# Minibinder design review: phage tail assembly protein

The target is a phage tail assembly protein.

Target sequence: MSAKIYDISMYITNELPKVVITNDLIVTVNNRKSAVLNVQAMLTEVEKKSNAGELSEEDTSEIAIMEKALKILVGGKSADAINELDLPLPEYKKVYETIMAAATGEDPESLKETP

Starting minibinder: SKKKKKAKKLKELVDLALSVLRFLIFILKQFVKQSGGKVSGKTNEDVKEFIKTYREIYKEFKKATSTESLKKIKKKLIKLRRKVIKLIKKLVDQ

Predicted starting complex, target first:
């Protein structure tokens, strides 16, 4: 009695995407379902605190959301390294969007255009 | 000028908020796709409506140059964000 073997190992890399931010800063992006769910849970908590008046409604809430999402998706060490770059907002947005694209497999430009 | 600089900063921050909302819509699409045929027809219609509303907001955003118009756009995006989060939570909880 022999078992049939279905070998898909050539299709299974089990590798996480990487984003090159600078020559000296390469981050690994957690694109697993659990990381995406953790981002959703974090956003739910931020909205809850914002509605309760516990967070300022100032522009920092969007930056704080991005920082928390990055921490979940690239880890605390990498998120801290990104923050230490002290990037201008347009460049920080580019880093965030590139990491989000790596995490979701979506094109960040797809919703900016009419069909 | 001081007014023009304030509007430019606000536009950059609204742009960040739209990027966060885009990410949330991508999460929602991923959950709907992974659920296969288990999501209701109403859920599918809601997702289509959220995407349509997002595109309308983004179109207004591209044209916006004043603090007043940008604040109005931020109110619209926050309203849509709340709806998207609510639907994501519903799908996670079922």
């Amino acid at each position: 009695m022999s078992a049939k073997i279905y070998d898909i190992s050539m299709y299974i890399t089990n590798e996480l995407p990487k984003v090159v931010i600078t020559n000296d800063l390469i981050v690994t992006v957690n694109n697993r379902k659990s990381a995406v769910l953790n981002v959703q849970a974090m956003l739910t908590e931020v909205e809850k605190k914002s509605n309760a008046g516990e967070l300022s409604e100032e522009d920092t809430s969007e930056i704080a959301i991005m920082e928390k999402a990055l921490k979940i998706l690239v880890g605390g060490k990498s998120a801290d390294a990104i923050n230490e770059l002290d990037l201008p907002l347009p460049e920080y947005k580019k880093v965030y969007e590139t990491i989000m694209a790596a995490a979701t497999g979506e094109d960040p430009e797809s919703l900016k255009e009419t069909p | 000028s001081k007014k023009k600089k304030k509007a430019k900063k606000l536009k950059e921050l609204v742009d960040l908020a739209l990027s966060v909302l885009r990410f949330l819509i991508f999460i929602l699409k991923q959950f709907v796709k992974q659920s296969g045929g288990k999501v209701s027809g109403k859920t599918n219609e809601d997702v289509k409506e959220f995407i349509k509303t997002y595109r309308e907001i983004y179109k207004e955003f591209k044209k916006a140059t004043s603090t007043e118009s940008l604040k109005k756009i931020k109110k619209k995006l926050i309203k849509l964000r709340r709806k998207v989060i609510k639907l994501i939570k519903k799908l996670v909880d079922q």

All structures and outcomes here are computed: a score for each predicted interface, not an experiment, settles every comparison.

## 1. Phe26→Ile

Phe26→Ile, in the binder's first helix, leaves predicted affinity about level with the starting design. The ring lies against the target's Thr104 and its C-terminal loop at Glu106, Asp107, Pro108 and Leu111. Isoleucine gives up Asp107 and Pro108, while the binder's Gln30 and Arg55 gain hydrogen bonds to target backbone, which may compensate. The starting design remains the incumbent.

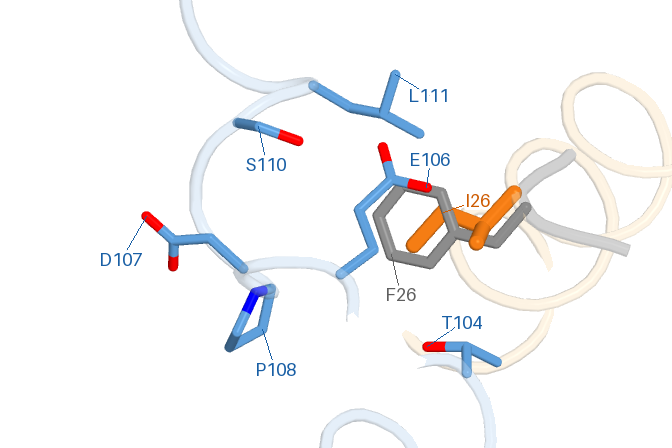
Phe26→Ile beside target Thr104, Glu106, Pro108 and Leu111, with the old side chain gray, the new one orange and target residues blue. Here and below, any dashes link polar atoms that lie close in one sampled model; the text follows the consensus of the predictions, so the two can differ.

## 2. Ile27→Met

Computed binding holds steady with Ile27→Met. This first-helix position rests on the target's Val36, and the longer, flexible methionine also reaches Val39. Both side chains suit a nonpolar patch, but the extra reach earns nothing, so isoleucine stays.

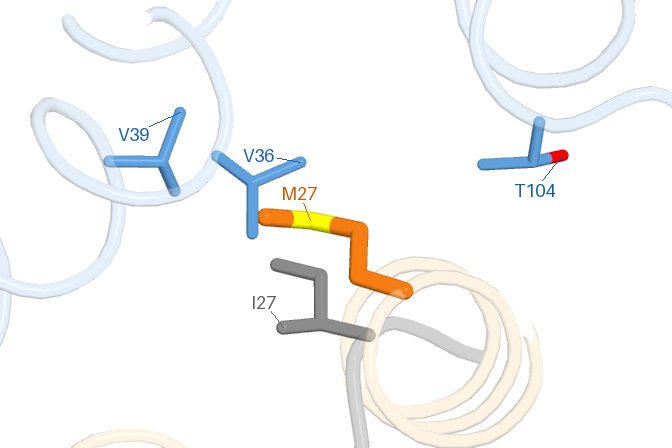
Ile27→Met with target Val36, Val39 and Thr104.

## 3. Phe31→Leu

Phe31→Leu ties with the incumbent in the prediction. The first-helix phenylalanine leans on the target's Leu37, which leucine only grazes. That hydrophobic contact appears to contribute little, and the change is not kept.

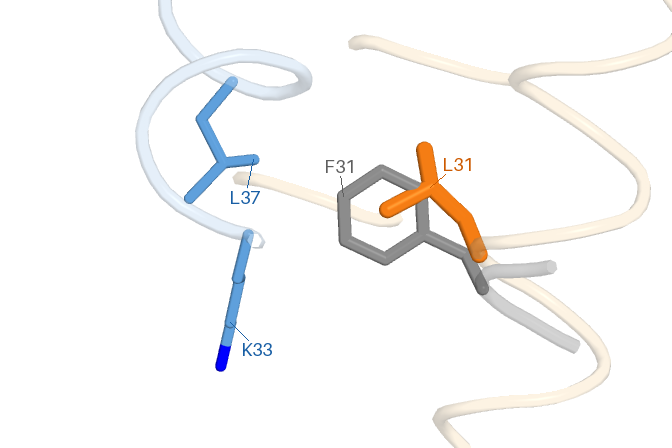
Phe31→Leu near target Lys33 and Leu37.

## 4. Phe26→Val

The score does not separate Phe26→Val from the incumbent. Valine keeps the target's Thr104, Glu106 and Pro108 but loses Asp107 and Leu111, and the binder's Gln30 and Arg55 gain the same backbone hydrogen bonds as in round 1. In this background a small, branched side chain seems able to replace the ring, though without benefit.

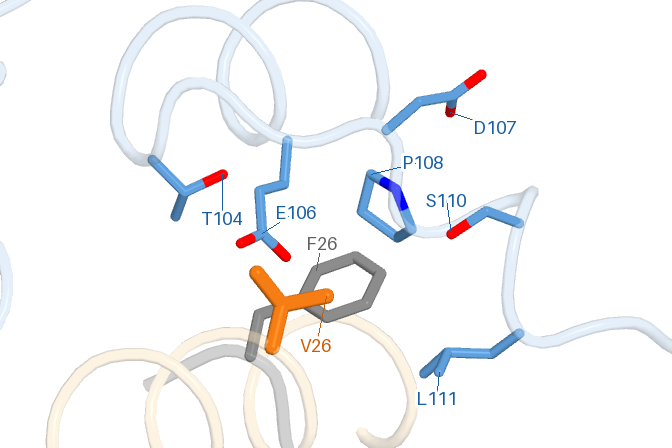
Phe26→Val beside target Thr104, Glu106, Asp107, Pro108 and Leu111.

## 5. Gln30→Lys

Predicted affinity rises with Gln30→Lys. Glutamine, in the first helix, hardly reaches the target's Val36, whereas lysine hydrogen-bonds to the backbone of target Asn31 and Ala103. Its long chain and charged amine plausibly let it bridge carbonyl oxygens from two segments far apart in sequence.

Other contacts shift too: binder Arg22 gains a hydrogen bond to the backbone of target Ser110 as binder Arg55 loses one, and the third helix's Ile85 meets target Thr44. The Lys30 design becomes the incumbent.

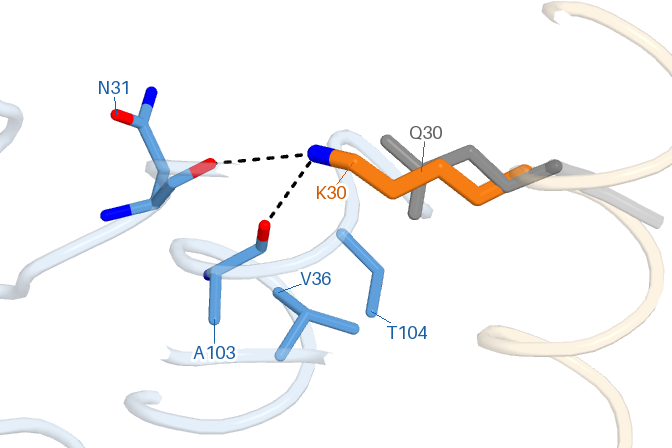
Gln30→Lys among target Asn31, Val36, Ala103 and Thr104.

## 6. Ser19→Glu

Ser19→Glu makes no real difference to computed binding. The first-helix serine hydrogen-bonds to the target's Glu97. Glutamate instead lies against target Lys93 and Tyr96, with its negative charge near that of Glu97. The new packing may offset the lost bond and the repulsion. Serine is retained.

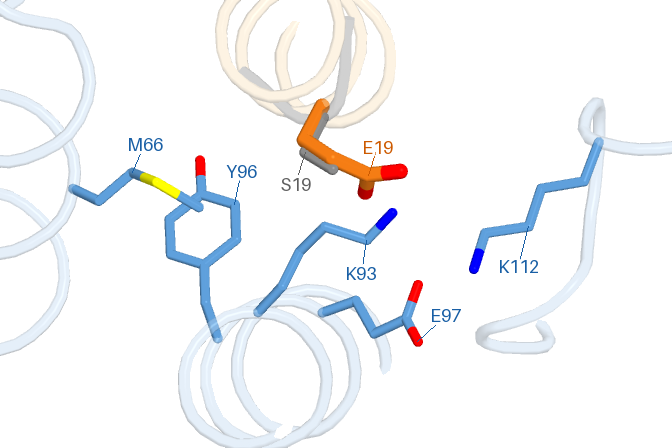
Ser19→Glu near target Lys93, Tyr96 and Glu97.

## 7. Phe23→Trp

Phe23→Trp comes out behind in the prediction. From the first helix, phenylalanine contacts the target's Val39, Met100 and Thr104. Tryptophan keeps the last two and trades Val39 for Tyr96 and Ala101, while binder Leu16 loses target Leu89 and binder Arg22 loses its bond to target Ser110. The larger ring probably disturbs the seating of the helix, and it is dropped.

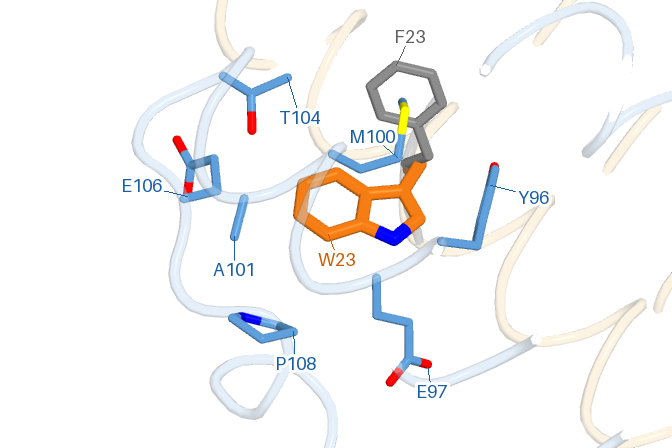
Phe23→Trp with target Tyr96, Met100, Ala101 and Thr104.

## 8. Phe26→Leu

By the score, Phe26→Leu is inferior to the incumbent. Leucine keeps the target's Thr104, Glu106 and Leu111 and exchanges Ser110 for Pro108. Nearby, binder Lys29 loses its salt bridge to target Glu106 and binder Arg22 its bond to target Ser110, which may account for the cost. Isoleucine and valine were tolerated here before Lys30 arrived, so side-chain shape and background cannot be disentangled. Phenylalanine stays.

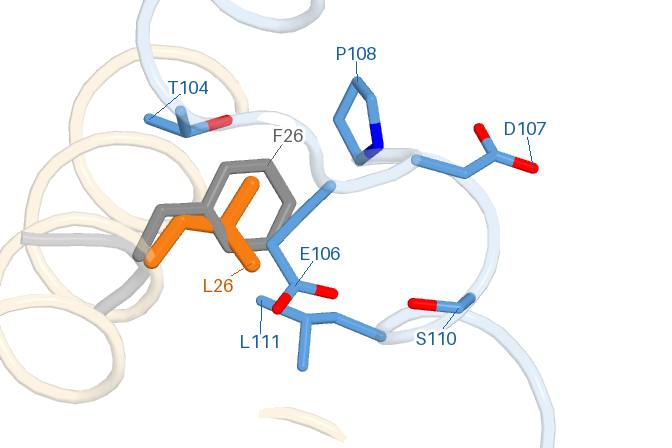
Phe26→Leu beside target Thr104, Glu106, Pro108, Ser110 and Leu111.

## 9. Arg22→Val

With Arg22→Val, predicted affinity is essentially unchanged. This first-helix arginine forms a salt bridge with the target's Glu97, hydrogen-bonds to the backbone of Pro108 and Ser110, and lies against Leu111 and Lys112. Valine keeps only Leu111. Relief of the repulsion from Lys112 may help balance the losses, as may new loop contacts from the binder's Phe26 and Arg55. The incumbent keeps its arginine.

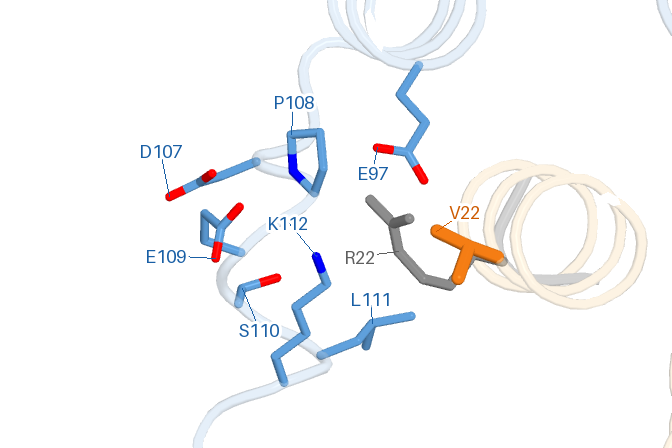
Arg22→Val with target Glu97, Pro108, Ser110, Leu111 and Lys112.

## 10. Ala17→Asn

Computed binding goes down with Ala17→Asn. The first-helix alanine sits against the target's Glu62, and asparagine adds a hydrogen bond to it. Elsewhere, binder Arg22 and Arg82 lose their bonds to target Ser110 and Asn51, respectively. A larger polar group may fit this close approach poorly, and its new bond may not repay the cost of shedding water. Alanine remains.

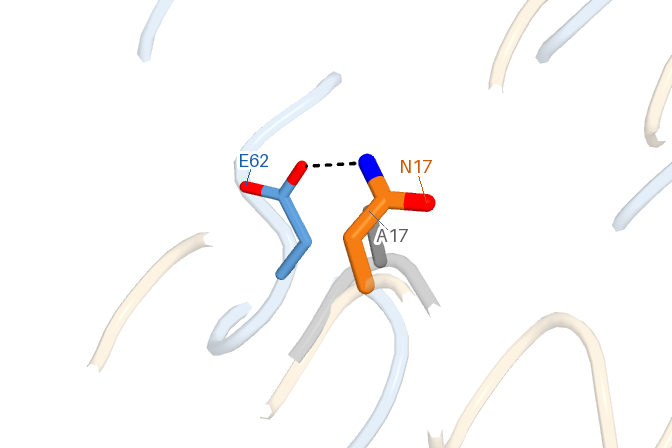
Ala17→Asn next to target Glu62.

## 11. Leu13→Phe

Leu13→Phe finishes level in the prediction. Leucine, early in the first helix, touches the target's Asp59, and the ring extends to Ile63 as well. Meanwhile the third helix loses contacts with target Glu47 and Thr44, possibly cancelling the added hydrophobic packing. The change is set aside.

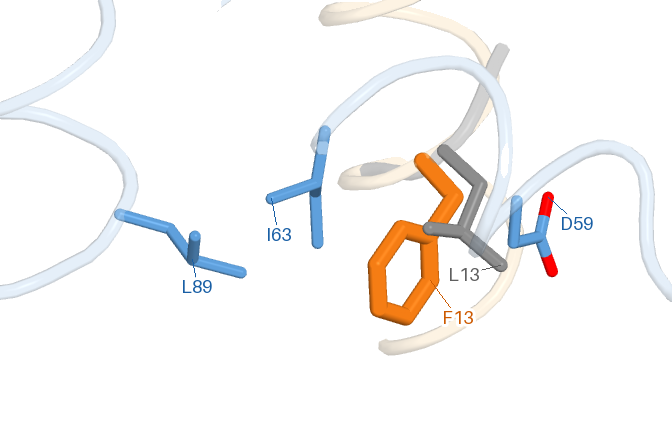
Leu13→Phe near target Asp59, Ile63 and Leu89.

## 12. Leu13→Ile

Leu13→Ile is neither superior nor inferior by the score, and leucine stays. Isoleucine leaves the target's Asp59 and just brushes Glu62. With three hydrophobic shapes faring alike, this looks like a permissive edge position. Binder Arg22 also loses its bond to target Ser110 here, so that loss alone need not signal a setback.

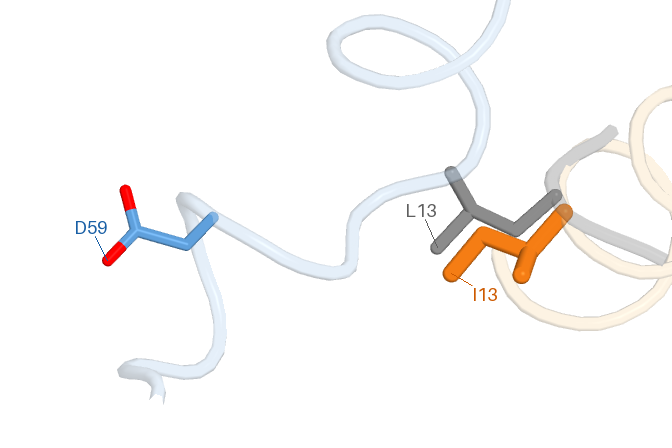
Leu13→Ile beside target Asp59.

## 13. Lys29→Arg

Predicted affinity stays put after Lys29→Arg. Both side chains form a salt bridge from the first helix to the target's Glu106, although only lysine also packs against it. Either positive group seems adequate, and the incumbent stands.

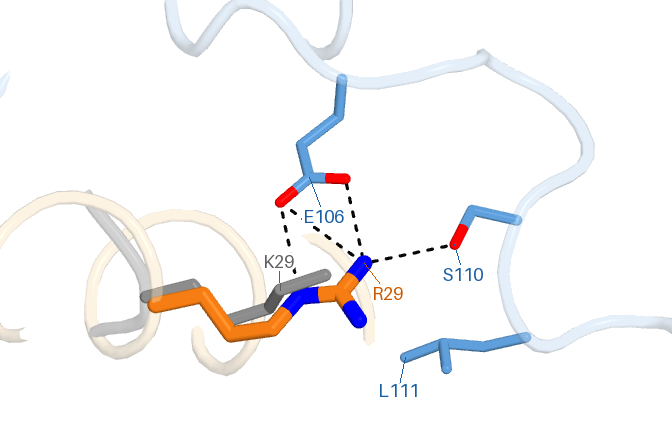
Lys29→Arg with target Glu106, Ser110 and Leu111.

## 14. Ile27→Tyr

Ile27→Tyr lowers predicted affinity. Tyrosine contacts the target's Val36, as isoleucine does, and finds no hydrogen-bond partner on the target. The direct contacts do not explain the drop. Since methionine was tolerated, a rigid ring with a polar tip may simply suit this nonpolar patch less well than an aliphatic chain. Isoleucine is kept.

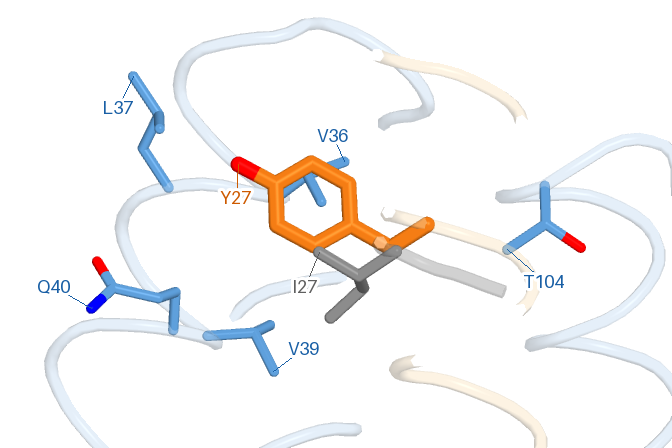
Ile27→Tyr among target Val36, Leu37, Val39 and Gln40.

## 15. Lys30→Glu

Computed binding goes down sharply with Lys30→Glu. The prediction yields no reliable placement for the binder, so there are no new contacts to read. Glutamate cannot donate the hydrogen bonds that lysine makes to the backbone of target Asn31 and Ala103, and its charge would be expected to repel carbonyl oxygens. That fits the order at this position: positive ahead of neutral, and negative well behind. Lysine stays.

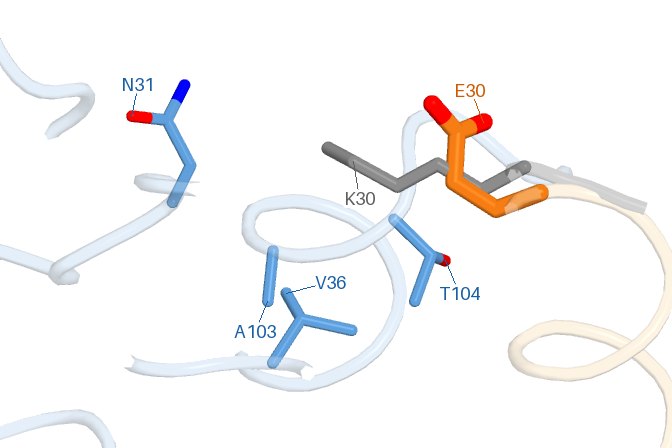
Lys30→Glu with target Asn31, Val36, Ala103 and Thr104.

## 16. Lys62→Tyr

Lys62→Tyr, in the binder's second helix, draws with the incumbent in the prediction. Lysine scarcely contacts the target's Lys112, while tyrosine rests on the terminal Pro115, and binder Arg55 gains a salt bridge to target Glu113. Aromatic rings often pack well on proline, but the chain end may be too mobile to reward it. The change is not adopted.

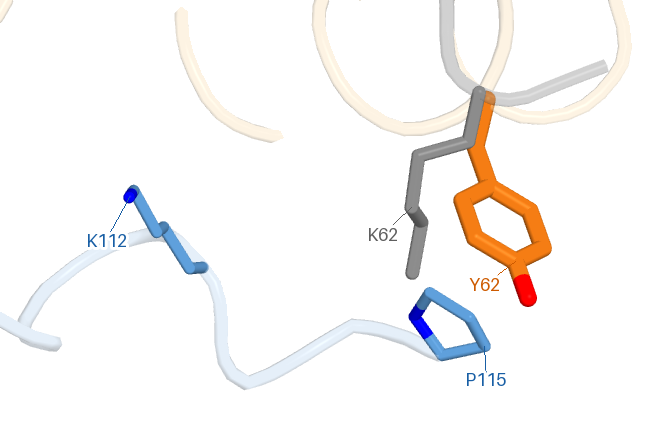
Lys62→Tyr near target Lys112 and Pro115.

## 17. Phe23→Thr

Phe23→Thr comes out far ahead in the prediction. Threonine gives up the ring's contacts with the target's Val39 and Thr104, keeps Met100, lies against Tyr96 and Glu97, and hydrogen-bonds to Tyr96. Its binder neighbors gain as well: Phe26 reaches target Ala101, Ile27 reaches Met100, and Lys30 reaches Val36.

The likely reading is that a smaller side chain lets the helix settle more snugly, consistent with tryptophan's setback in round 7. No variant separates the effect of size from that of the hydroxyl. The Thr23 design becomes the incumbent.

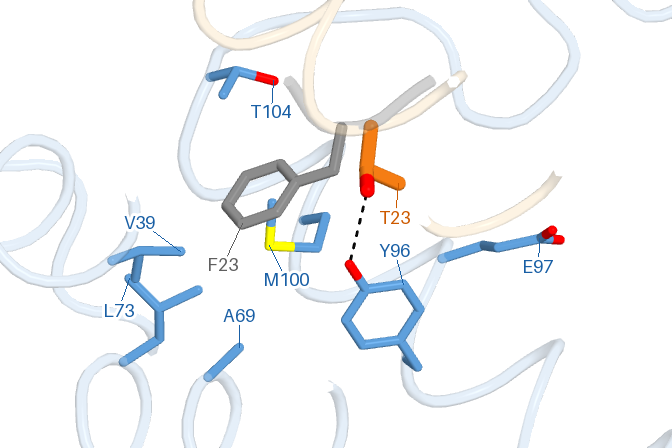
Phe23→Thr among target Val39, Tyr96, Glu97, Met100 and Thr104.

## 18. Arg22→Val

On the Thr23 incumbent, Arg22→Val is inferior by the score. Valine again keeps only the target's Leu111, giving up the Glu97 salt bridge and the backbone bonds to Pro108 and Ser110. This time the compensating loop contacts of round 9 do not appear, and binder Thr23 loses its contact with target Glu97. Arginine's value therefore seems to depend on its neighbor, and it is retained.

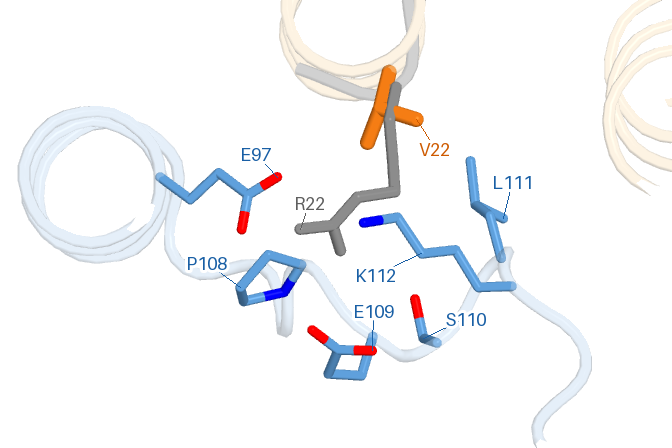
Arg22→Val beside target Glu97, Pro108, Ser110 and Leu111.

## The final design

The best design overall carries Gln30→Lys and Phe23→Thr. It is far superior to the start by the score, and its interface is predicted with confidence.

Final sequence: SKKKKKAKKLKELVDLALSVLRTLIFILKKFVKQSGGKVSGKTNEDVKEFIKTYREIYKEFKKATSTESLKKIKKKLIKLRRKVIKLIKKLVDQ

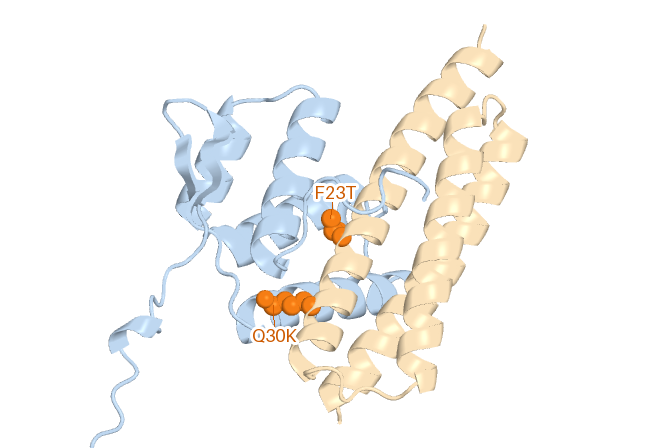
The final complex, with the target pale blue, the binder pale orange and the side chains that differ from the start as orange spheres.

## What the predictions favor against this target

The binder's first helix carries most of the modelled interface, and the clearest preferences lie at its positions 23 and 30. The predictions favor a small side chain with a hydroxyl at 23, beside target Tyr96 and Met100, and a long, positive hydrogen-bond donor at 30, reaching the backbone of target Asn31 and Ala103. With Thr23 in place, they also favor arginine at 22, linking target Glu97 to the C-terminal loop.

Around these, the predictions support keeping alanine at binder position 17, phenylalanine at 26 and an aliphatic chain at 27. Lysine and arginine serve equally at 29, opposite target Glu106. Binder Leu16 and Val20 pack on target Met66, and Leu24 on target Leu43, but none of the three was varied. The substitutions tried at binder positions 13, 19, 31 and 62 made little difference.

The predictions disfavor glutamate at binder position 30 most of all, along with large rings at 23, tyrosine at 27, asparagine at 17 and leucine at 26. An added contact often brings no computed gain, and a change that is neutral in one background needs rechecking once a neighbor changes.